# Nanobody substitutions against a winged helix-turn-helix regulator

An arginine with an aspartate beside it marks this site on a winged helix-turn-helix transcriptional regulator from Peribacillus faecalis. The charged pair sits on a helix, close to a strand and a nonpolar patch. All structures and binding effects here are computed predictions, not experimental findings.

Target sequence: MKDKDFADAASLFKALSDPTRVKIAYLLTIKEQCVCDVAEVAEVSTATASHHLRLLRDIGIASYRKRGKQAFYCIMDETIKQLLNLTIEEKVGEQR

Starting nanobody sequence: QVQLVESGGGLVQPGGSLRLSCAASGFTGYNNILGWFRQDPGKEREFVAALDSRSGKAAYADSVKGRFTISRDNAKNTLYLQMNNPKPEDTAVYYCARLGGGLNPTDPDYVDYWGQGTQVTVSS

Here is the predicted structure of the unmutated complex.
Amino acid sequence: MKDKDFADAASLFKALSDPTRVKIAYLLTIKEQCVCDVAEVAEVSTATASHHLRLLRDIGIASYRKRGKQAFYCIMDETIKQLLNLTIEEKVGEQR
Amino acid sequence: QVQLVESGGGLVQPGGSLRLSCAASGFTGYNNILGWFRQDPGKEREFVAALDSRSGKAAYADSVKGRFTISRDNAKNTLYLQMNNPKPEDTAVYYCARLGGGLNPTDPDYVDYWGQGTQVTVSS
Repeated sequence: MKDKDFADAASLFKALSDPTRVKIAYLLTIKEQCVCDVAEVAEVSTATASHHLRLLRDIGIASYRKRGKQAFYCIMDETIKQLLNLTIEEKVGEQR
Repeated sequence: QVQLVESGGGLVQPGGSLRLSCAASGFTGYNNILGWFRQDPGKEREFVAALDSRSGKAAYADSVKGRFTISRDNAKNTLYLQMNNPKPEDTAVYYCARLGGGLNPTDPDYVDYWGQGTQVTVSS
């Protein structure tokens, strides 16, 4: 176990500490999307969506692909997908 | 600020060796997949090798397996391509790349950052 592993994990959690950015990240686990589609579904401006998408890309959480004139983003990392699903979806076995 | 700066290109004899370096800066965070692509004039960029910083796993194009080795010096944040036993067909501009996908992308459309390139020429 290395100090770098803890720093990487901390970076992941810091990136997901913003409600808008977490919502965008969750959408990217479902399917590949362009900036406009992300903005529409997340109900934010395209500038806001672009800011969060670039941040997720630069830190290594989201994948980026250019197709013609458009940029597309997705999340393919299974660890990140599992983390988001665990925290966003209601879990069987939790008692109130 | 994200930067990829290649160095170490030049002329090499067949059967010799050459080491390419890529200084990577501005990459903070969860994961970095760094790799090398190469390009002949008039052709698309071709995958050479990639290294996943989290797992340490490397992938290579079939054409270079057993001859080229990708590695990284984490202290210097530098990616290397050791080119042993180069052949004339390895002549190309070599680009350092940050891959936005998982290991084994062969499609340059998955690269989100490119370096400027360094020329490698293997004399015939």

Numbering is sequential along each chain, with no antibody scheme applied.

In the nanobody's CDR1, Tyr30 rests against the target's Leu12, Ile61 and Ile80, and both Tyr30 and Asn31 form backbone hydrogen bonds with target Ile59. In CDR3, Arg98 and Tyr113 hydrogen-bond to the charged pair, Arg57 and Asp58, while Gly100, Asp109, Tyr110 and Asp112 meet the target strand from Ser63 to Lys66.

Each variant is compared with the baseline, the best design so far. Substitutions are always in the nanobody.

## Aspartate 112 to asparagine

Changing aspartate 112 to asparagine in CDR3 leaves predicted binding about the same. The aspartate lies against target Arg57 and Tyr64, whereas the neutral amide hydrogen-bonds to the backbone of Ala62 and Tyr64. Other contacts form too, but nanobody Arg98 loses its bond to Arg57, and Asp109 its bond to target Lys66. These changes may cancel, and the baseline stays.

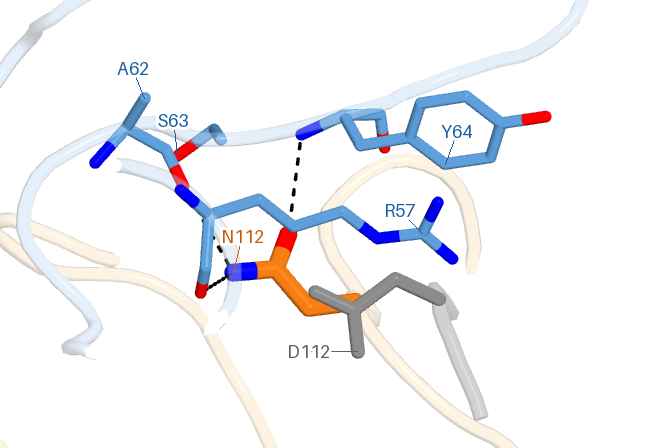
Aspartate 112 (gray) to asparagine (orange), with target Arg57, Ala62, Ser63 and Tyr64 in blue. In every panel, a dashed line is a polar contact in that particular model; the description keeps to bonds found in a majority of the models.

## Threonine 28 to methionine and arginine 54 to lysine

Together, threonine 28 to methionine in CDR1 and arginine 54 to lysine in CDR2 are predicted to impair binding. Thr28 only grazes target Asp58 and Ile59, as Arg54 does Asp8. The variant cannot be placed reliably on the target, and neither substitution can be blamed alone.

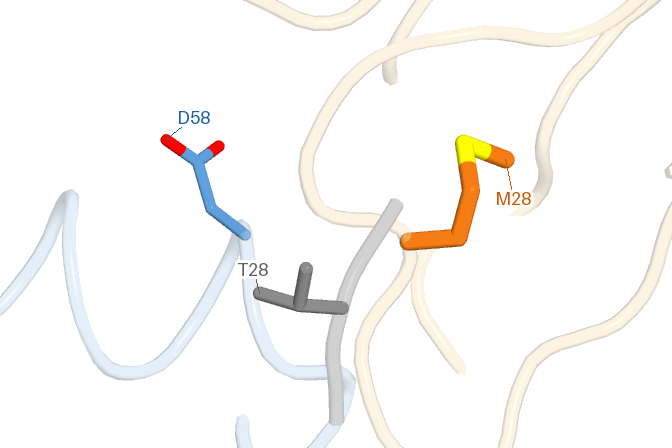
Threonine 28 to methionine near target Asp58, overlaid on the baseline pose.

## Arginine 54 to leucine

Arginine 54 to leucine gives a poorer predicted binder, with an uncertain pose. Leucine removes a positive charge near target Asp8, which might matter despite the faint original contact.

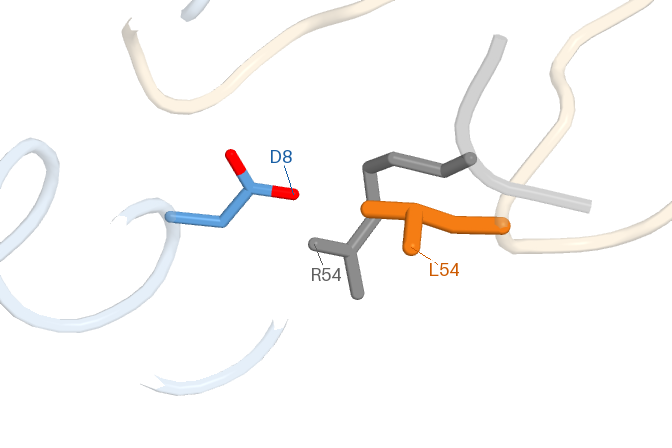
Arginine 54 to leucine near target Asp8.

## Asparagine 31 to histidine

Asparagine 31 to histidine in CDR1 is predicted to improve binding. Histidine keeps the backbone bond to target Ile59 and adds a hydrogen bond to Asp77, plausibly because its ring can donate to a carboxylate. In CDR3, Gly101 gains a backbone bond to target Ser63, and Leu103 settles against that serine. This variant becomes the baseline.

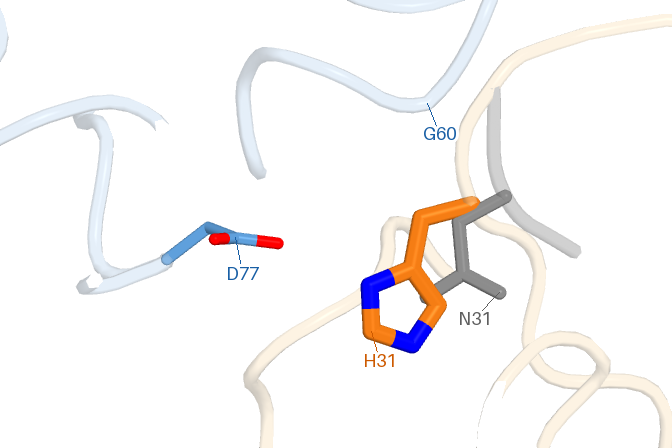
Asparagine 31 to histidine, with target Gly60 and Asp77.

## Tyrosine 113 to serine

Tyrosine 113 to serine in CDR3 is expected to hurt. The tyrosine hydrogen-bonds to target Arg57 and Asp58. Serine keeps a hydroxyl but has far less reach, a possible handicap in this baseline, although the variant's pose is too uncertain to tell.

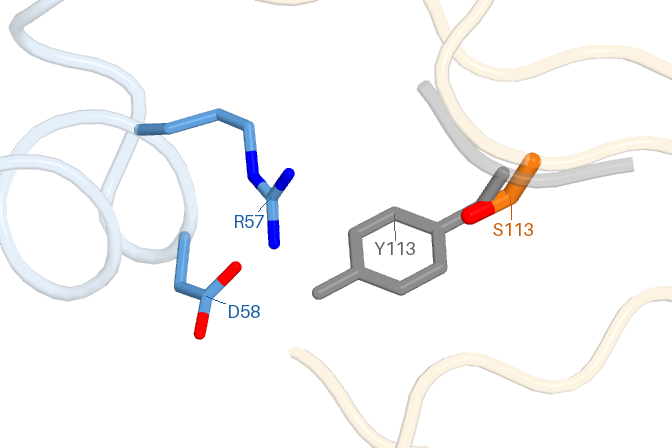
Tyrosine 113 to serine, with target Arg57 and Asp58.

## Tyrosine 113 to asparagine

A large predicted loss follows from tyrosine 113 to asparagine, and no reliable pose emerges. An amide can hydrogen-bond, but it too may fall short of the target's charged pair.

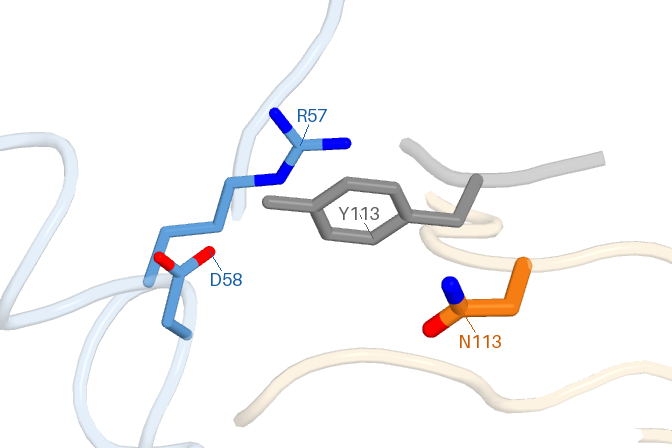
Tyrosine 113 to asparagine beside target Arg57 and Asp58.

## Arginine 54 to asparagine

Arginine 54 to asparagine is predicted to be very harmful, leaving the binding position unresolved. Since polar asparagine fares badly as well, leucine's greasiness is unlikely to be the whole problem here.

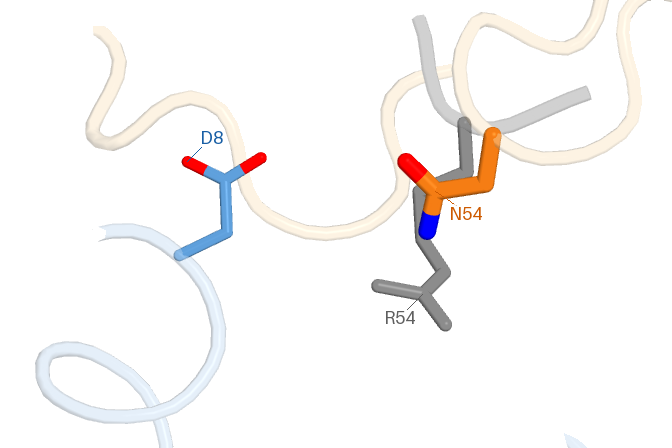
Arginine 54 to asparagine near target Asp8.

## Serine 53 to isoleucine

With serine 53 changed to isoleucine in CDR2, the nanobody is a poorer predicted binder. Serine only brushes target Lys4, and the variant has no dependable pose. A bulky, branched side chain might disturb the loop, but the contacts offer no explanation.

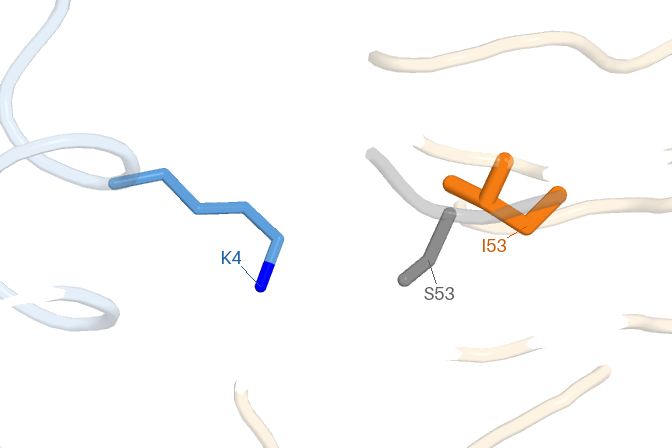
Serine 53 to isoleucine near target Lys4.

## Arginine 54 to tyrosine

Arginine 54 to tyrosine is expected to hurt greatly, and again the pose is uncertain. Nonpolar, polar and aromatic replacements all lose, as does the pair containing lysine. Arginine's reach and charge may suit target Asp8, or it may support its own loop.

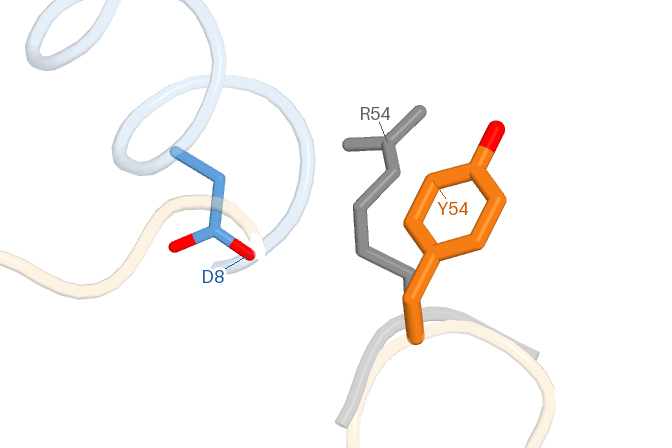
Arginine 54 to tyrosine near target Asp8.

## Asparagine 32 to tyrosine

Asparagine 32 to tyrosine in CDR1 brings a large predicted gain. Neither residue contacts the target steadily. However, neighboring His31 switches its backbone bond from target Ile59 to Gly60, while nanobody Tyr110 loses its hydrogen bond to target Arg65. The ring may act indirectly, bracing CDR1 in a more favorable shape. Tyr32 joins the baseline.

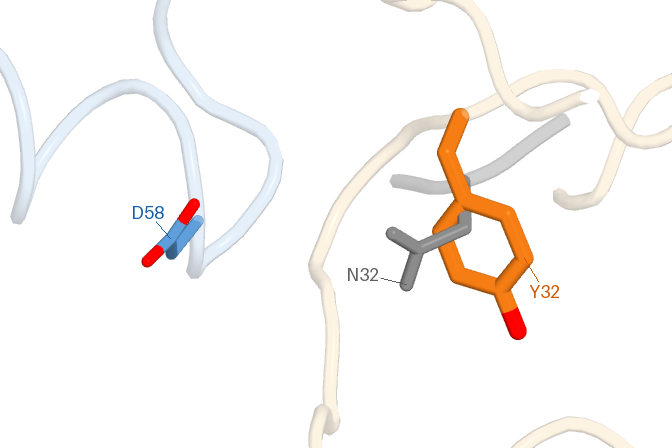
Asparagine 32 to tyrosine, with target Asp58.

## Glycine 101 to aspartate and tyrosine 113 to aspartate

Glycine 101 to aspartate and tyrosine 113 to aspartate, both in CDR3, together give a much poorer predicted binder with no trustworthy pose. In the baseline, Gly101 bonds through its backbone to target Ser63, and Tyr113 both bonds to and leans on Asp58. The new negative charges could be repelled by target Asp77 and Asp58, but their effects cannot be separated.

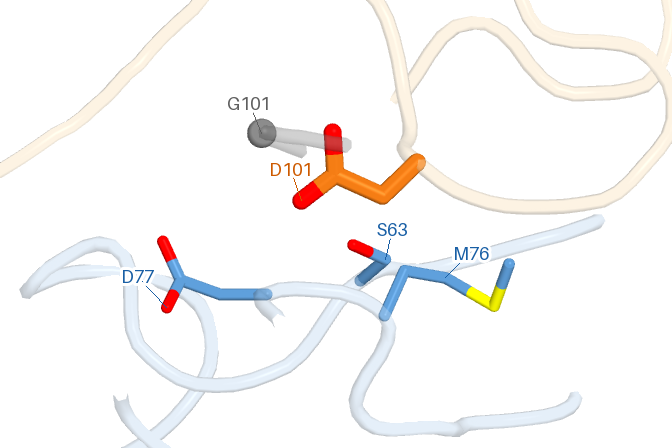
Glycine 101 to aspartate, overlaid on the baseline pose, with target Ser63, Met76 and Asp77.

## Serine 55 to aspartate

Serine 55 to aspartate in CDR2 is predicted to be harmless but no help. Neither side chain keeps contact with the target, so the charge probably faces solvent. The baseline retains serine.

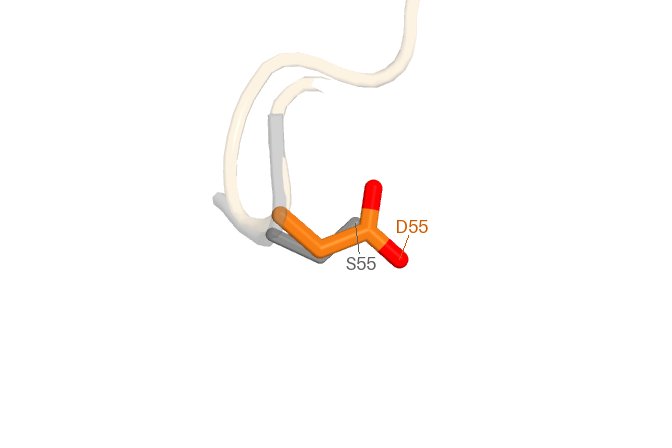
Serine 55 to aspartate, with no target residue close enough to draw.

## Leucine 103 to valine and tyrosine 113 to serine

Combining leucine 103 to valine with tyrosine 113 to serine in CDR3 is predicted to improve binding. Leucine presses on target Ser63, whereas the shorter valine just skims Ser63 and Met76. Ser113 gives up the tyrosine's hold on Asp58.

Thinner contacts do not explain the gain. Ser113 alone was a predicted loss earlier, so its effect may depend on Val103 or the newer Tyr32, or valine may outweigh its cost. Both substitutions enter the baseline.

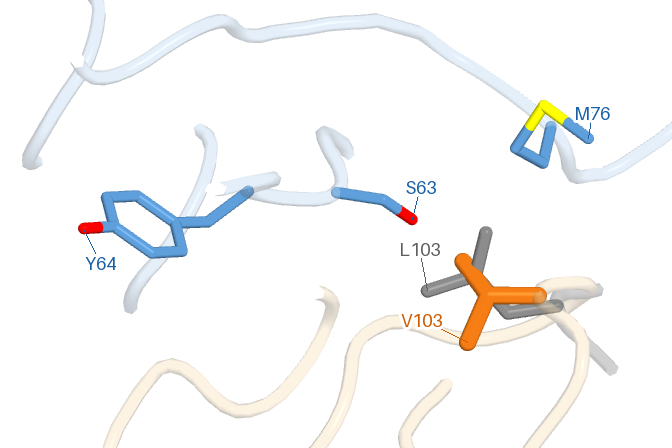
Leucine 103 to valine, with target Ser63, Tyr64 and Met76.

## Glycine 29 to arginine and valine 103 to leucine

Glycine 29 to arginine in CDR1, paired with valine 103 to leucine, is predicted to impair binding sharply. Glycine lightly touches target Asp8, Ile59 and Gly60, and arginine makes only glancing contacts with Lys4, Asp8, Ser11 and Ile59. Leu103 returns to Ser63, and nanobody Tyr110 regains its bond to target Arg65. Lost glycine flexibility, the larger leucine or both could be responsible.

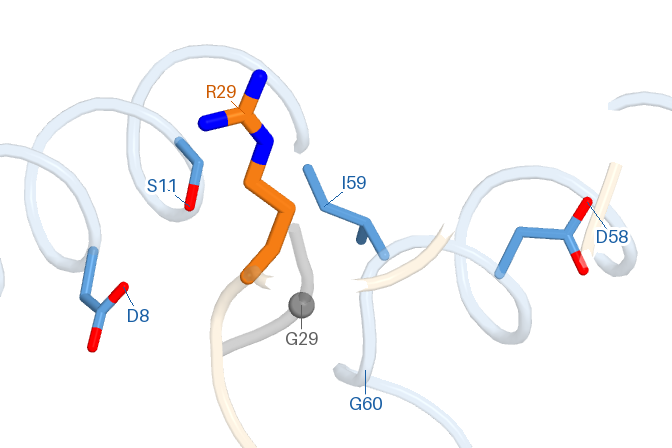
Glycine 29 to arginine, with target Asp8, Ser11, Asp58, Ile59 and Gly60.

## Glycine 102 to tyrosine

Glycine 102 to tyrosine in CDR3 is a predicted loss. Where glycine scarcely reaches target Met76, the ring lies against Met76 and Asp77, and nanobody His31 loses its bond to Asp77. The added packing seems to displace a more useful interaction.

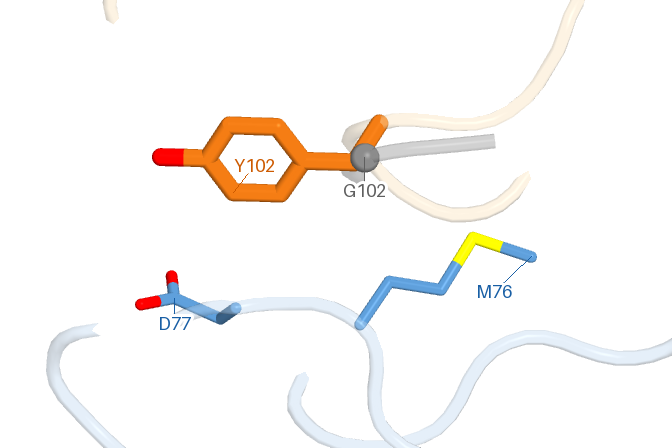
Glycine 102 to tyrosine, with target Met76 and Asp77.

## Threonine 28 to isoleucine

Predicted binding is essentially unchanged by threonine 28 to isoleucine. Neither branched side chain has a lasting target contact in this baseline, so the hydroxyl appears dispensable. Threonine stays.

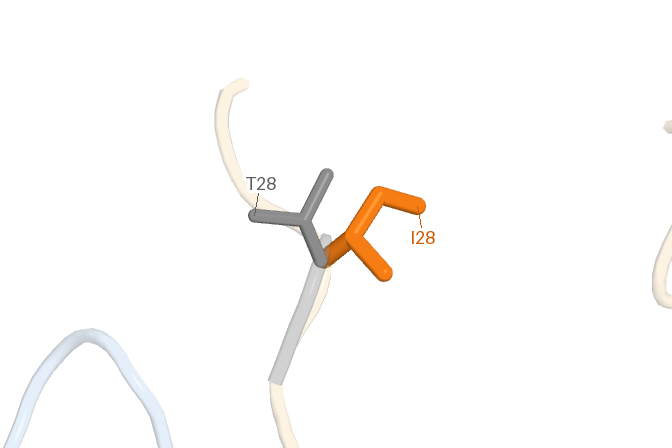
Threonine 28 to isoleucine, with no target residue within drawing range.

## Histidine 31 to asparagine

Reverting histidine 31 to asparagine is predicted to be very harmful. Asparagine also hydrogen-bonds to target Asp77, but the backbone bond to Gly60 disappears. Histidine's advantage therefore seems to go beyond reaching Asp77, perhaps to positioning the CDR1 backbone.

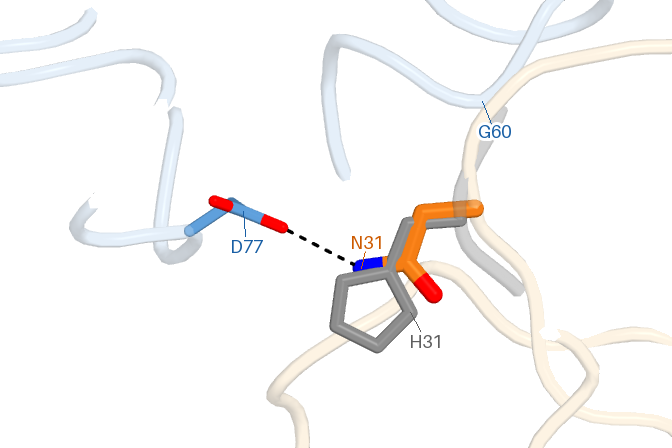
Histidine 31 to asparagine, with target Gly60 and Asp77.

## Serine 53 to asparagine

Serine 53 to asparagine has a neutral predicted effect, and the baseline stands. Neither residue engages the target steadily. A small polar side chain may fit this loop more easily than isoleucine, though that was tried on an earlier baseline.

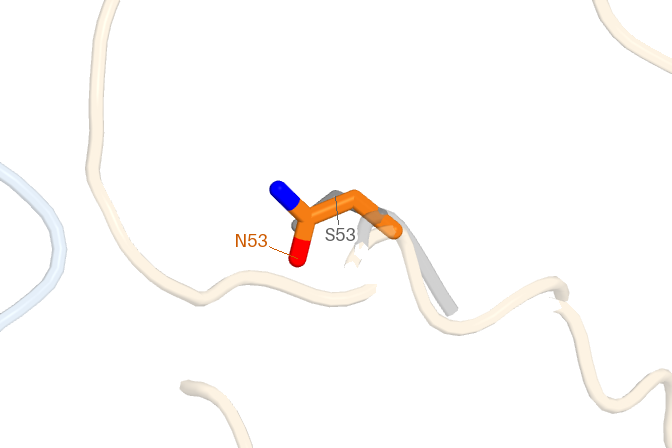
Serine 53 to asparagine, with no target residue near enough to show.

## What the target wants from a binder

The best design carries His31, Tyr32, Val103 and Ser113. It is a far better predicted binder than the start, with a confidently modelled interface.

Final nanobody sequence: QVQLVESGGGLVQPGGSLRLSCAASGFTGYHYILGWFRQDPGKEREFVAALDSRSGKAAYADSVKGRFTISRDNAKNTLYLQMNNPKPEDTAVYYCARLGGGVNPTDPDYVDSWGQGTQVTVSS

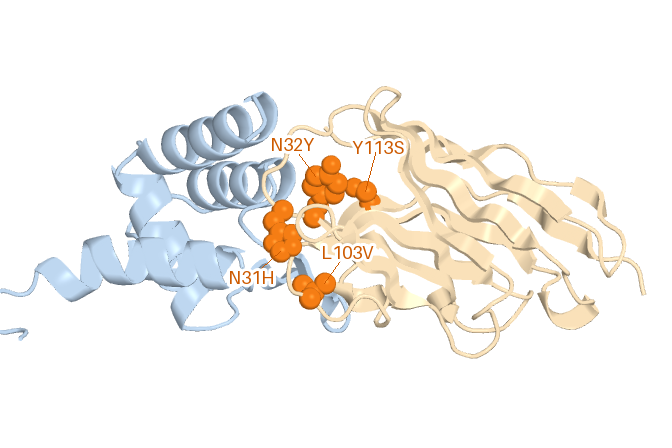
The final complex, with the target pale blue, the nanobody pale orange and the substituted side chains as orange spheres.

In CDR1, the predictions favor an aromatic ring, Tyr30, against target Asp8, Leu12 and Ile80, with a backbone bond to Ile59. They favor histidine at 31, bonding to target Gly60 and Asp77, and tyrosine at 32 as apparent indirect support.

In CDR3, the long, positive Arg98 bonds to the backbone of target Arg57 and Asp58. Gly101 and Asp109 use their backbones to bond to target Ser63 and Lys66, while Tyr110 rests on Arg65, and Asp112 on Arg57 and Tyr64. Val103 and Ser113 are favored as a pair.

The predictions argue against replacing nanobody Arg54, putting isoleucine at 53, crowding target Asp77 from position 102, or placing aspartates at both 101 and 113. Above all, they favor preserving the CDR1 backbone bonds over simply adding contacts.